A tryptophan at the very end of the target chain marked one edge of this site on a protein-serine/threonine phosphatase. The starting minibinder met it with helices 3 and 4, while helix 1 lay across a separate stretch of aromatic and charged residues.

Target sequence: MAYSQSAFHTISQLTDYLLLSSAHAASSPTHLHVRGVTHVVNVTLHAQCPMPNYPKEIAATRIPIDDVPTAGLYNFFDRVADLIHDVKRKGGRVLVHCFAGRSRSATLCIAYLMKYSRMTLRQAHAFVKARRPLIRPNPGFWKQMIAYEKMLFGRNSVRMVNSKFGLIPDVYEAEYKNMVW

Starting binder: MSRDDDEEDDRRFWRALERFIYVFERDFSEYGELFLDPEEERRRGRELYRIVRRHYRRRGFIELSVFESINYLAERSPAFARAKERVKRLLR

This is the structural model for those sequences.
């Protein structure tokens, strides 16, 4: 029985212990329990996504950030990366989600992979994109990830370039240069 | 003063765009094979165009992630395909 699942229903598995999804996919405590989730990181404002009543076996953390380029998600990169690592060390499984599972939560997962899996930004983005193809961090989050990579490694694997769409990360250049509008 | 207003308008735009994608995917998942009400689809297409036009007029461009979101919706709904064509004319 093959069922085509939209990103709305899909919980993307990044590693054995790290999952990435939308708020909708995170809204079923039973589904998360079956997936062995022990911790949820909800990257939304309360008004956008009230925290579901998870059973006590599932710890939940709110990161109250909008998906806008000026939001200071950088200020949470270390805290969330350390949380993910701590859950892993304790044998748990963490779900990181935002509203659509495309920008905020993807950014935090990429930051974690840079810090603890020692991937470059280019490698970490490719790793997550391959496992959740719909991710598209907003341009401000790209700038923040670029700054974080420099802080971690002293150099960058991705740079922002000018385009007719404003500033974009160079990882997008090949994709858009063949577009016709 | 103008800078603070621009930042709030940007926040409003990005939140609205994310909501269009979320609402579309929610309705598809809840109704499955059922068709959305055509009048509601047309209304949503008109609203998408209005928020993108307002954003473009303030900024002078639209971001690639905005373009990709419009394409995603347009591939899945005639109303959003019409909105995409209107955006293309706006950008010319």
């Amino acid at each position: 029985m093959a069922y085509s699942q939209s990103a709305f229903h899909t919980i993307s598995q990044l590693t054995d212990y790290l999952l990435l999804s939308s708020a909708h996919a995170a809204s079923s405590p039973t589904h998360l329990h079956v997936r062995g989730v022990t911790h949820v990181v909800n990257v939304t404002l309360h008004a956008q996504c009230p925290m579901p009543n998870y059973p006590k076996e599932i710890a939940a953390t709110r990161i109250p950030i909008d998906d806008v380029p000026t939001a200071g998600l950088y200020n949470f990169f270390d805290r969330v990366a350390d949380l993910i690592h701590d859950v892993k060390r304790k044998g748990g499984r963490v779900l990181v989600h935002c509203f659509a599972g495309r920008s905020r939560s993807a950014t935090l997962c990429i930051a974690y992979l840079m810090k603890y899996s020692r991937m470059t930004l280019r490698q970490a983005h490719a790793f997550v994109k391959a496992r959740r193809p719909l991710i598209r961090p907003n341009p401000g989050f790209w700038k923040q990830m670029i700054a974080y990579e420099k802080m971690l490694f002293g150099r960058n694997s991705v740079r922002m370039v000018n385009s007719k769409f404003g500033l974009i990360p160079d990882v997008y250049e090949a994709e858009y240069k063949n577009m016709v509008w | 003063m103008s800078r603070d207003d621009d930042e709030e308008d940007d926040r409003r735009f990005w939140r609205a765009l994310e909501r269009f994608i979320y609402v579309f995917e929610r309705d598809f998942s809840e109704y499955g094979e059922l068709f959305l009400d055509p009048e509601e689809e047309r209304r949503r297409g008109r609203e998408l165009y209005r928020i993108v036009r307002r954003h473009y007029r303030r900024r002078g461009f639209i971001e690639l992630s905005v373009f990709e979101s419009i394409n995603y919706l347009a591939e899945r709904s005639p109303a959003f395909a019409r909105a995409k064509e209107r955006v293309k004319r706006l950008l010319r």

All structures and binding changes described here were computed, not measured in the lab. Each variant carried one or more swaps in the binder and was compared with the parent, the best design up to that point.

## Variant 1: S29E

Swapped into the starting design, S29E left predicted binding about the same. The serine, on helix 1, had only grazed the target's H9, whereas glutamate lay against it and formed a hydrogen bond. That bond may have been too exposed to water to add much, and the swap was not kept.

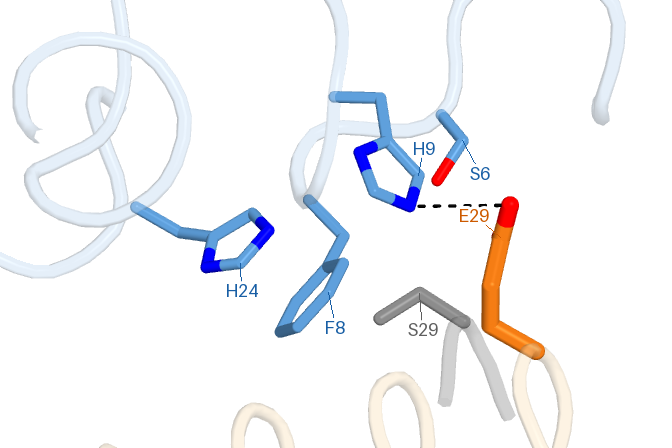
S29E near the target's F8, H9 and H24, with the old side chain gray, the new one orange and target residues blue. Each close-up shows one of several predicted models, with close polar atoms joined by dashes; the text goes by what most predictions agree on, which may be fewer bonds.

## Variant 2: V87L

When V87L was introduced, the prediction was tighter binding. Both valine and leucine touched the target's terminal W181 from helix 4. The binder's I62 now reached that ring too, while its K84 lost touch with it. The longer leucine may have filled the space around the indole better. This variant became the parent.

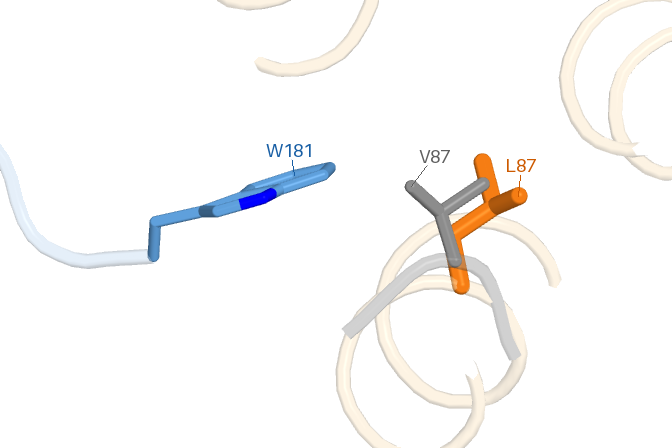
V87L beside the target's W181.

## Variant 3: L64P

L64P was expected to weaken binding sharply, and no reliable complex emerged. Leucine, near the start of helix 3, had sat among the target's F165, I168, Y172 and M179. In this parent, proline's shorter reach and constrained backbone apparently could not replace that hydrophobic fit. The swap was dropped.

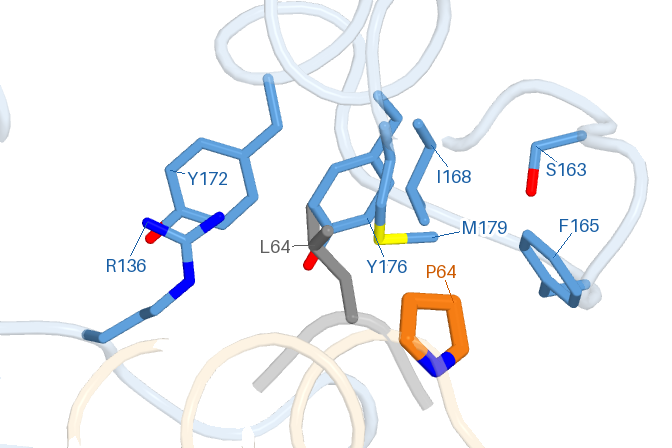
L64P among the target's F165, I168, Y172, Y176 and M179.

## Variant 4: I70K

Grafting I70K onto the parent greatly loosened its predicted grip, leaving the binding mode uncertain. Isoleucine on helix 3 had rested against the target's W181. Lysine probably put a charge where the ring needed nonpolar cover, and it may also have disturbed the binder's own core. I70 stayed.

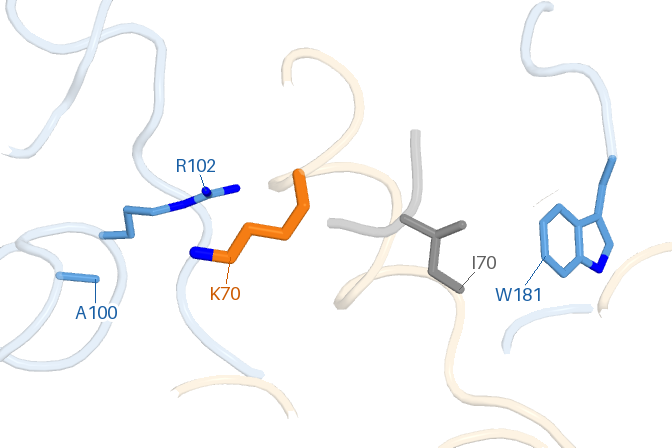
I70K laid onto the parent's pose, with the target's A100, R102 and W181.

## Variant 5: E68P

E68P was evaluated next and helped predicted binding. Glutamate on helix 3 had touched the target's M179 and formed a salt bridge with its R136, but also sat near its negatively charged E175. Proline retained only the M179 contact, while the binder's W14 gained one with the target's P139. Relief from repulsion, or a change in helix shape, may have outweighed the lost salt bridge. The swap was carried forward.

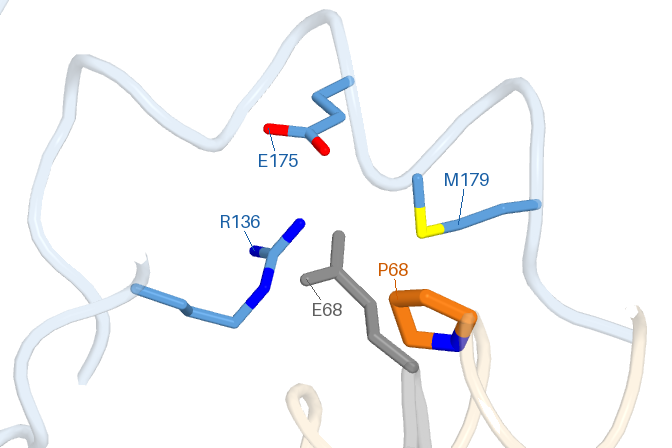
E68P near the target's R136, E175 and M179.

## Variant 6: E25L

What E25L did was severely reduce predicted binding, with no dependable placement of the binder. Glutamate on helix 1 had lain against the target's F8 and paired with its R102. Leucine could suit the aromatic ring but offered nothing to the arginine, suggesting that this spot needed a polar tip. E25 was retained.

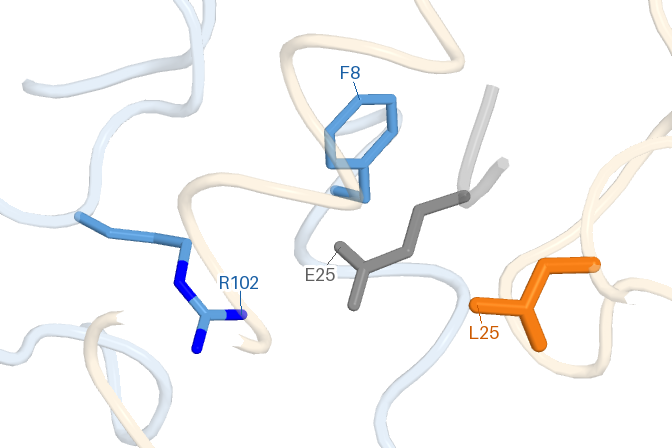
E25L laid onto the parent's pose, with the target's F8 and R102.

## Variant 7: L64P

Swapped into the parent that now carried P68, L64P boosted predicted binding. Here leucine had contacted the target's I168, Y172 and Y176. Proline gave up Y172, added F165 and G166, and hydrogen-bonded to Y176 through its backbone. The binder's P68 also reached Y176, and its N71 bonded to the backbone of the target's V180.

Only E68P distinguished this variant from variant 3, so the first proline seems to have let helix 3 settle in a way that accommodated the second. This became the parent.

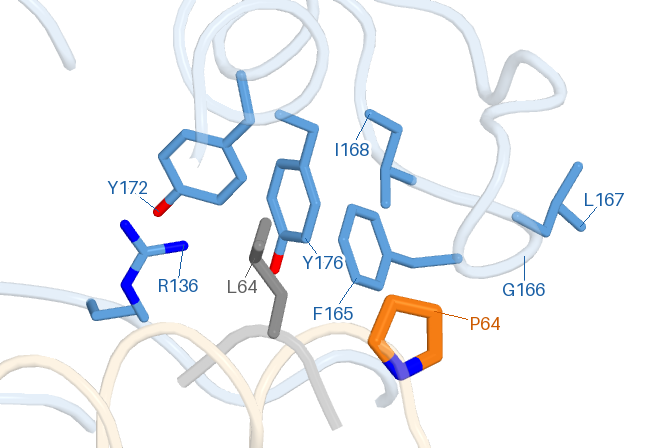
L64P among the target's F165, G166, I168, Y172 and Y176.

## Variant 8: E18D

Introducing E18D gave much looser predicted binding. From helix 1, glutamate had hydrogen-bonded to the target's Q48 and formed a salt bridge with its R104, despite the nearby acids D66 and D67. Aspartate, one carbon shorter, lost both bonds while remaining close to the target's F99 and D67. In this pose it seemingly suffered repulsion without compensation, and it was not kept.

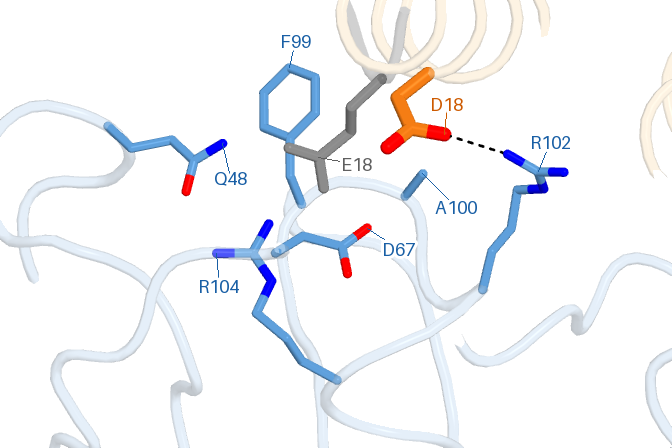
E18D with the target's Q48, D67, F99 and R104.

## Variant 9: Y22I, S29K and F67W

Together, Y22I, S29K and F67W were expected to weaken binding greatly, and no trustworthy pose was found. On helix 1, Y22 had contacted the target's F8, H24 and F99, and S29 its H9. On helix 3, F67 had met the target's F165, M179 and W181. Losing the tyrosine ring, adding a positive charge or crowding helix 3 could each have contributed, but their effects could not be separated. None was kept.

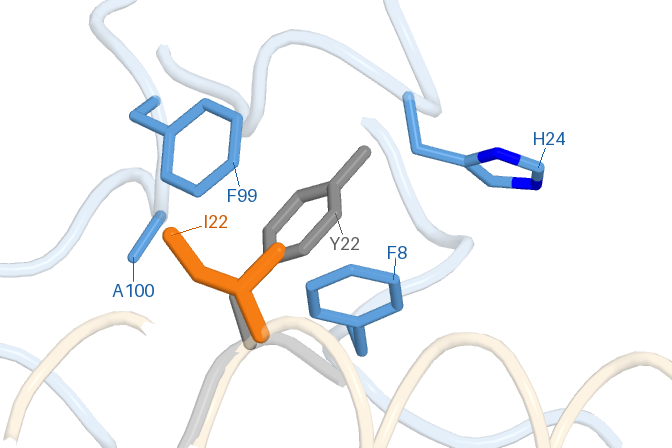
Y22I laid onto the parent's pose, with the target's F8, H24, F99 and A100.

## Variant 10: F67V

Grafting F67V onto the parent improved its predicted grip. Valine preserved phenylalanine's contacts with the target's F165, M179 and W181, so an aromatic ring was unnecessary there. A smaller side chain may have let the binder seat more comfortably, and its W14 now also touched the target's N138. The swap was carried forward.

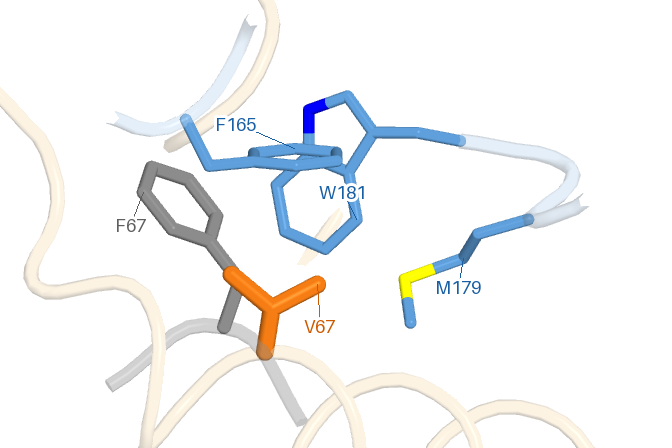
F67V among the target's F165, M179 and W181.

## Variant 11: E18D

Evaluated on the V67 parent, E18D neither helped nor hurt predicted binding appreciably. This time aspartate kept glutamate's hydrogen bond to the target's Q48 and salt bridge with its R104. The only difference from variant 8 was F67V, which may have shifted the binder enough to bring both partners within reach. The parent was unchanged.

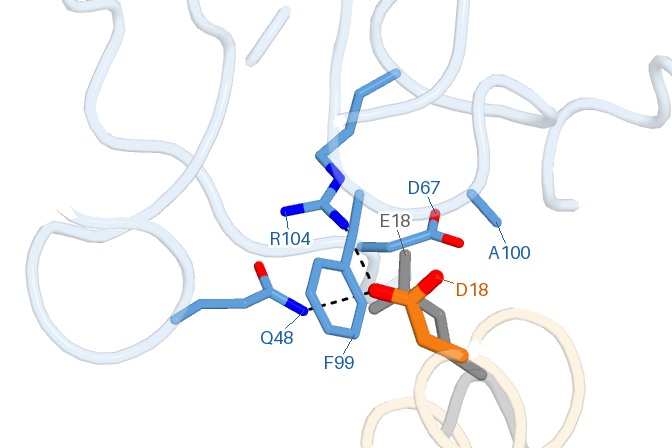
E18D beside the target's Q48, D67, F99 and R104.

## Variant 12: K84R

What K84R did was reduce predicted binding. Lysine and arginine both leaned on the target's W181 from helix 4. With arginine, the binder's K88 lost its hydrogen bond to the W181 backbone, although its N71 gained a bond to that residue. The bulkier guanidinium may have upset the fit around the chain end. K84 stayed.

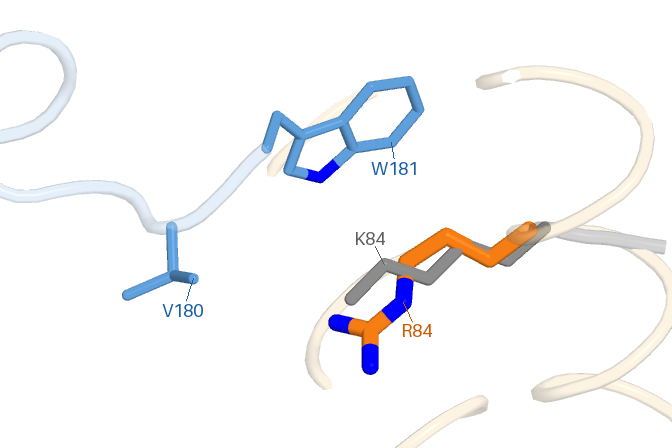
K84R beside the target's V180 and W181.

## Variant 13: E18D, F35L and S65D

Swapped into the parent together, E18D, F35L and S65D boosted predicted binding. D18 maintained the bonds to the target's Q48 and R104, and loop position 35 made no lasting target contact before or after. On helix 3, serine had merely touched the target's R136, whereas D65 formed a salt bridge with it. The binder's E25 also gained a hydrogen bond to the target's Y3.

Since E18D alone had been neutral on this parent, the new salt bridge was a plausible source of the gain, though S65D was never isolated. All three swaps were carried forward.

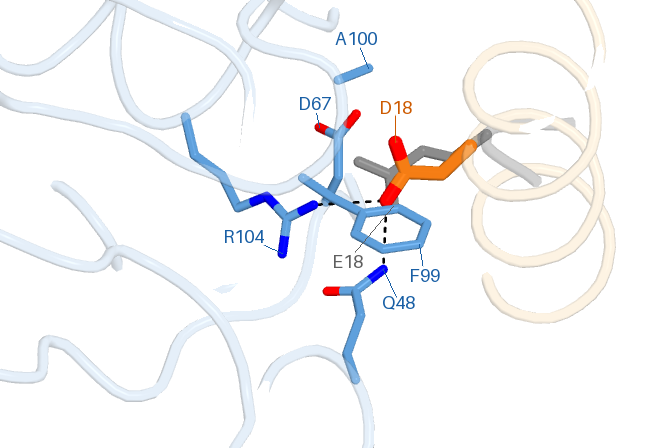
E18D in the combined variant, with the target's Q48, D67, F99 and R104.

## Variant 14: R11M, I70V and Y72H

With R11M, I70V and Y72H introduced, the prediction was looser binding. Methionine kept arginine's contact with the target's V68 from helix 1, and valine still touched its W181 from helix 3. Histidine, also on helix 3, lost tyrosine's contacts with the target's M1 and A2. Reduced coverage by the smaller side chains might explain the decline, but no single swap could be blamed. The set was dropped.

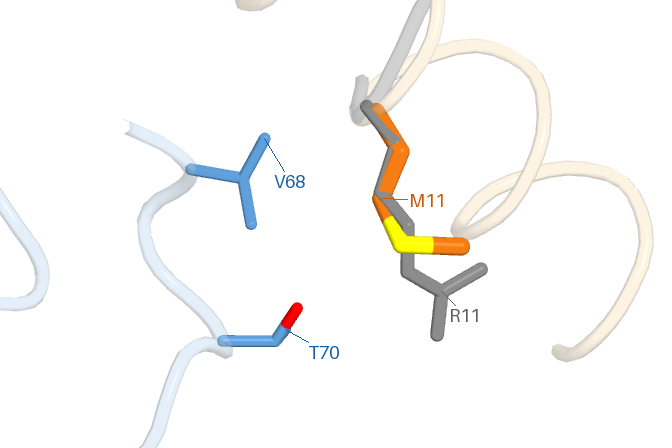
R11M near the target's V68 and T70.

## Variant 15: Y22V

Y22V was expected to weaken binding markedly. Tyrosine had spanned the target's F8, H24 and F99. Valine still touched F8 and F99 and added A100, but no longer reached H24. Nearby, the binder's D18 lost contact with the target's F99, and its E25 lost the bond to the target's Y3. The broad ring probably supported this whole stretch of helix 1, consistent with variant 9. Y22 stayed.

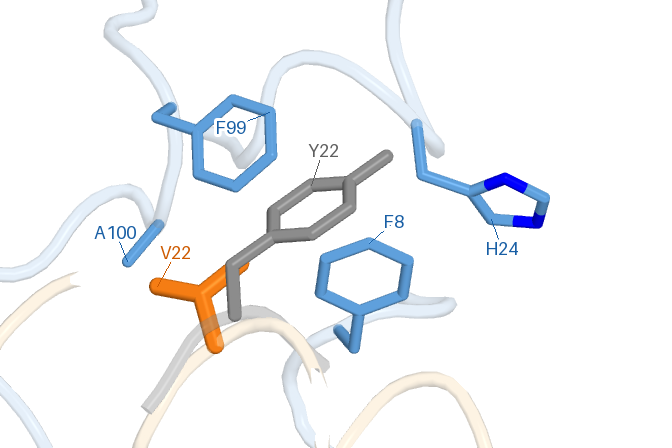
Y22V among the target's F8, H24, F99 and A100.

## The resulting design

The best design was variant 13, carrying E18D, F35L, L64P, S65D, F67V, E68P and V87L. It was predicted to bind far better than the start, with a confidently modelled interface.

Final binder: MSRDDDEEDDRRFWRALDRFIYVFERDFSEYGELLLDPEEERRRGRELYRIVRRHYRRRGFIEPDVVPSINYLAERSPAFARAKERLKRLLR

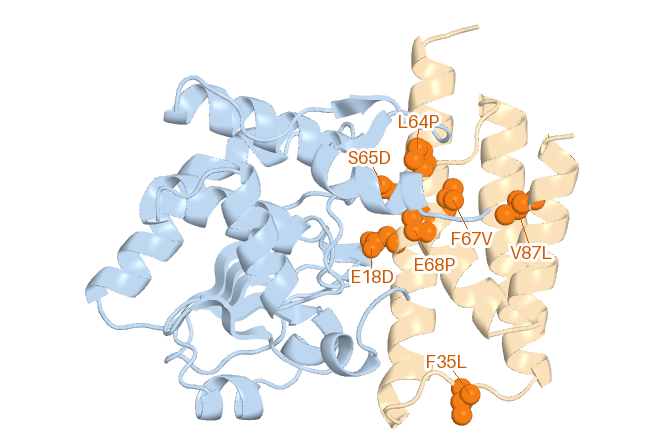
The final complex, with the target pale blue, the binder pale orange and side chains that differ from the start as orange spheres.

## What the target wanted

On helix 1, the predictions favored tyrosine at 22 against the target's F8, H24 and F99, glutamate at 25, and an acid at 18 able to reach the target's Q48 and R104. The binder's W14 covered the target's V68, P69 and P139, though it was never varied.

On helix 3, they favored compact nonpolar residues, P64, V67 and P68, against the target's hydrophobic surface from F165 to W181. Aspartate at 65 suited the target's R136, with less direct evidence. Around the target's W181, the preferred binder residues were I70, K84 and L87, although L87 no longer touched it in the final model.

The predictions argued against a small side chain at binder position 22, leucine at 25, lysine at 70 and arginine at 84. They also made two swaps conditional: P64 helped only once P68 was present, and D18 was tolerated only after V67.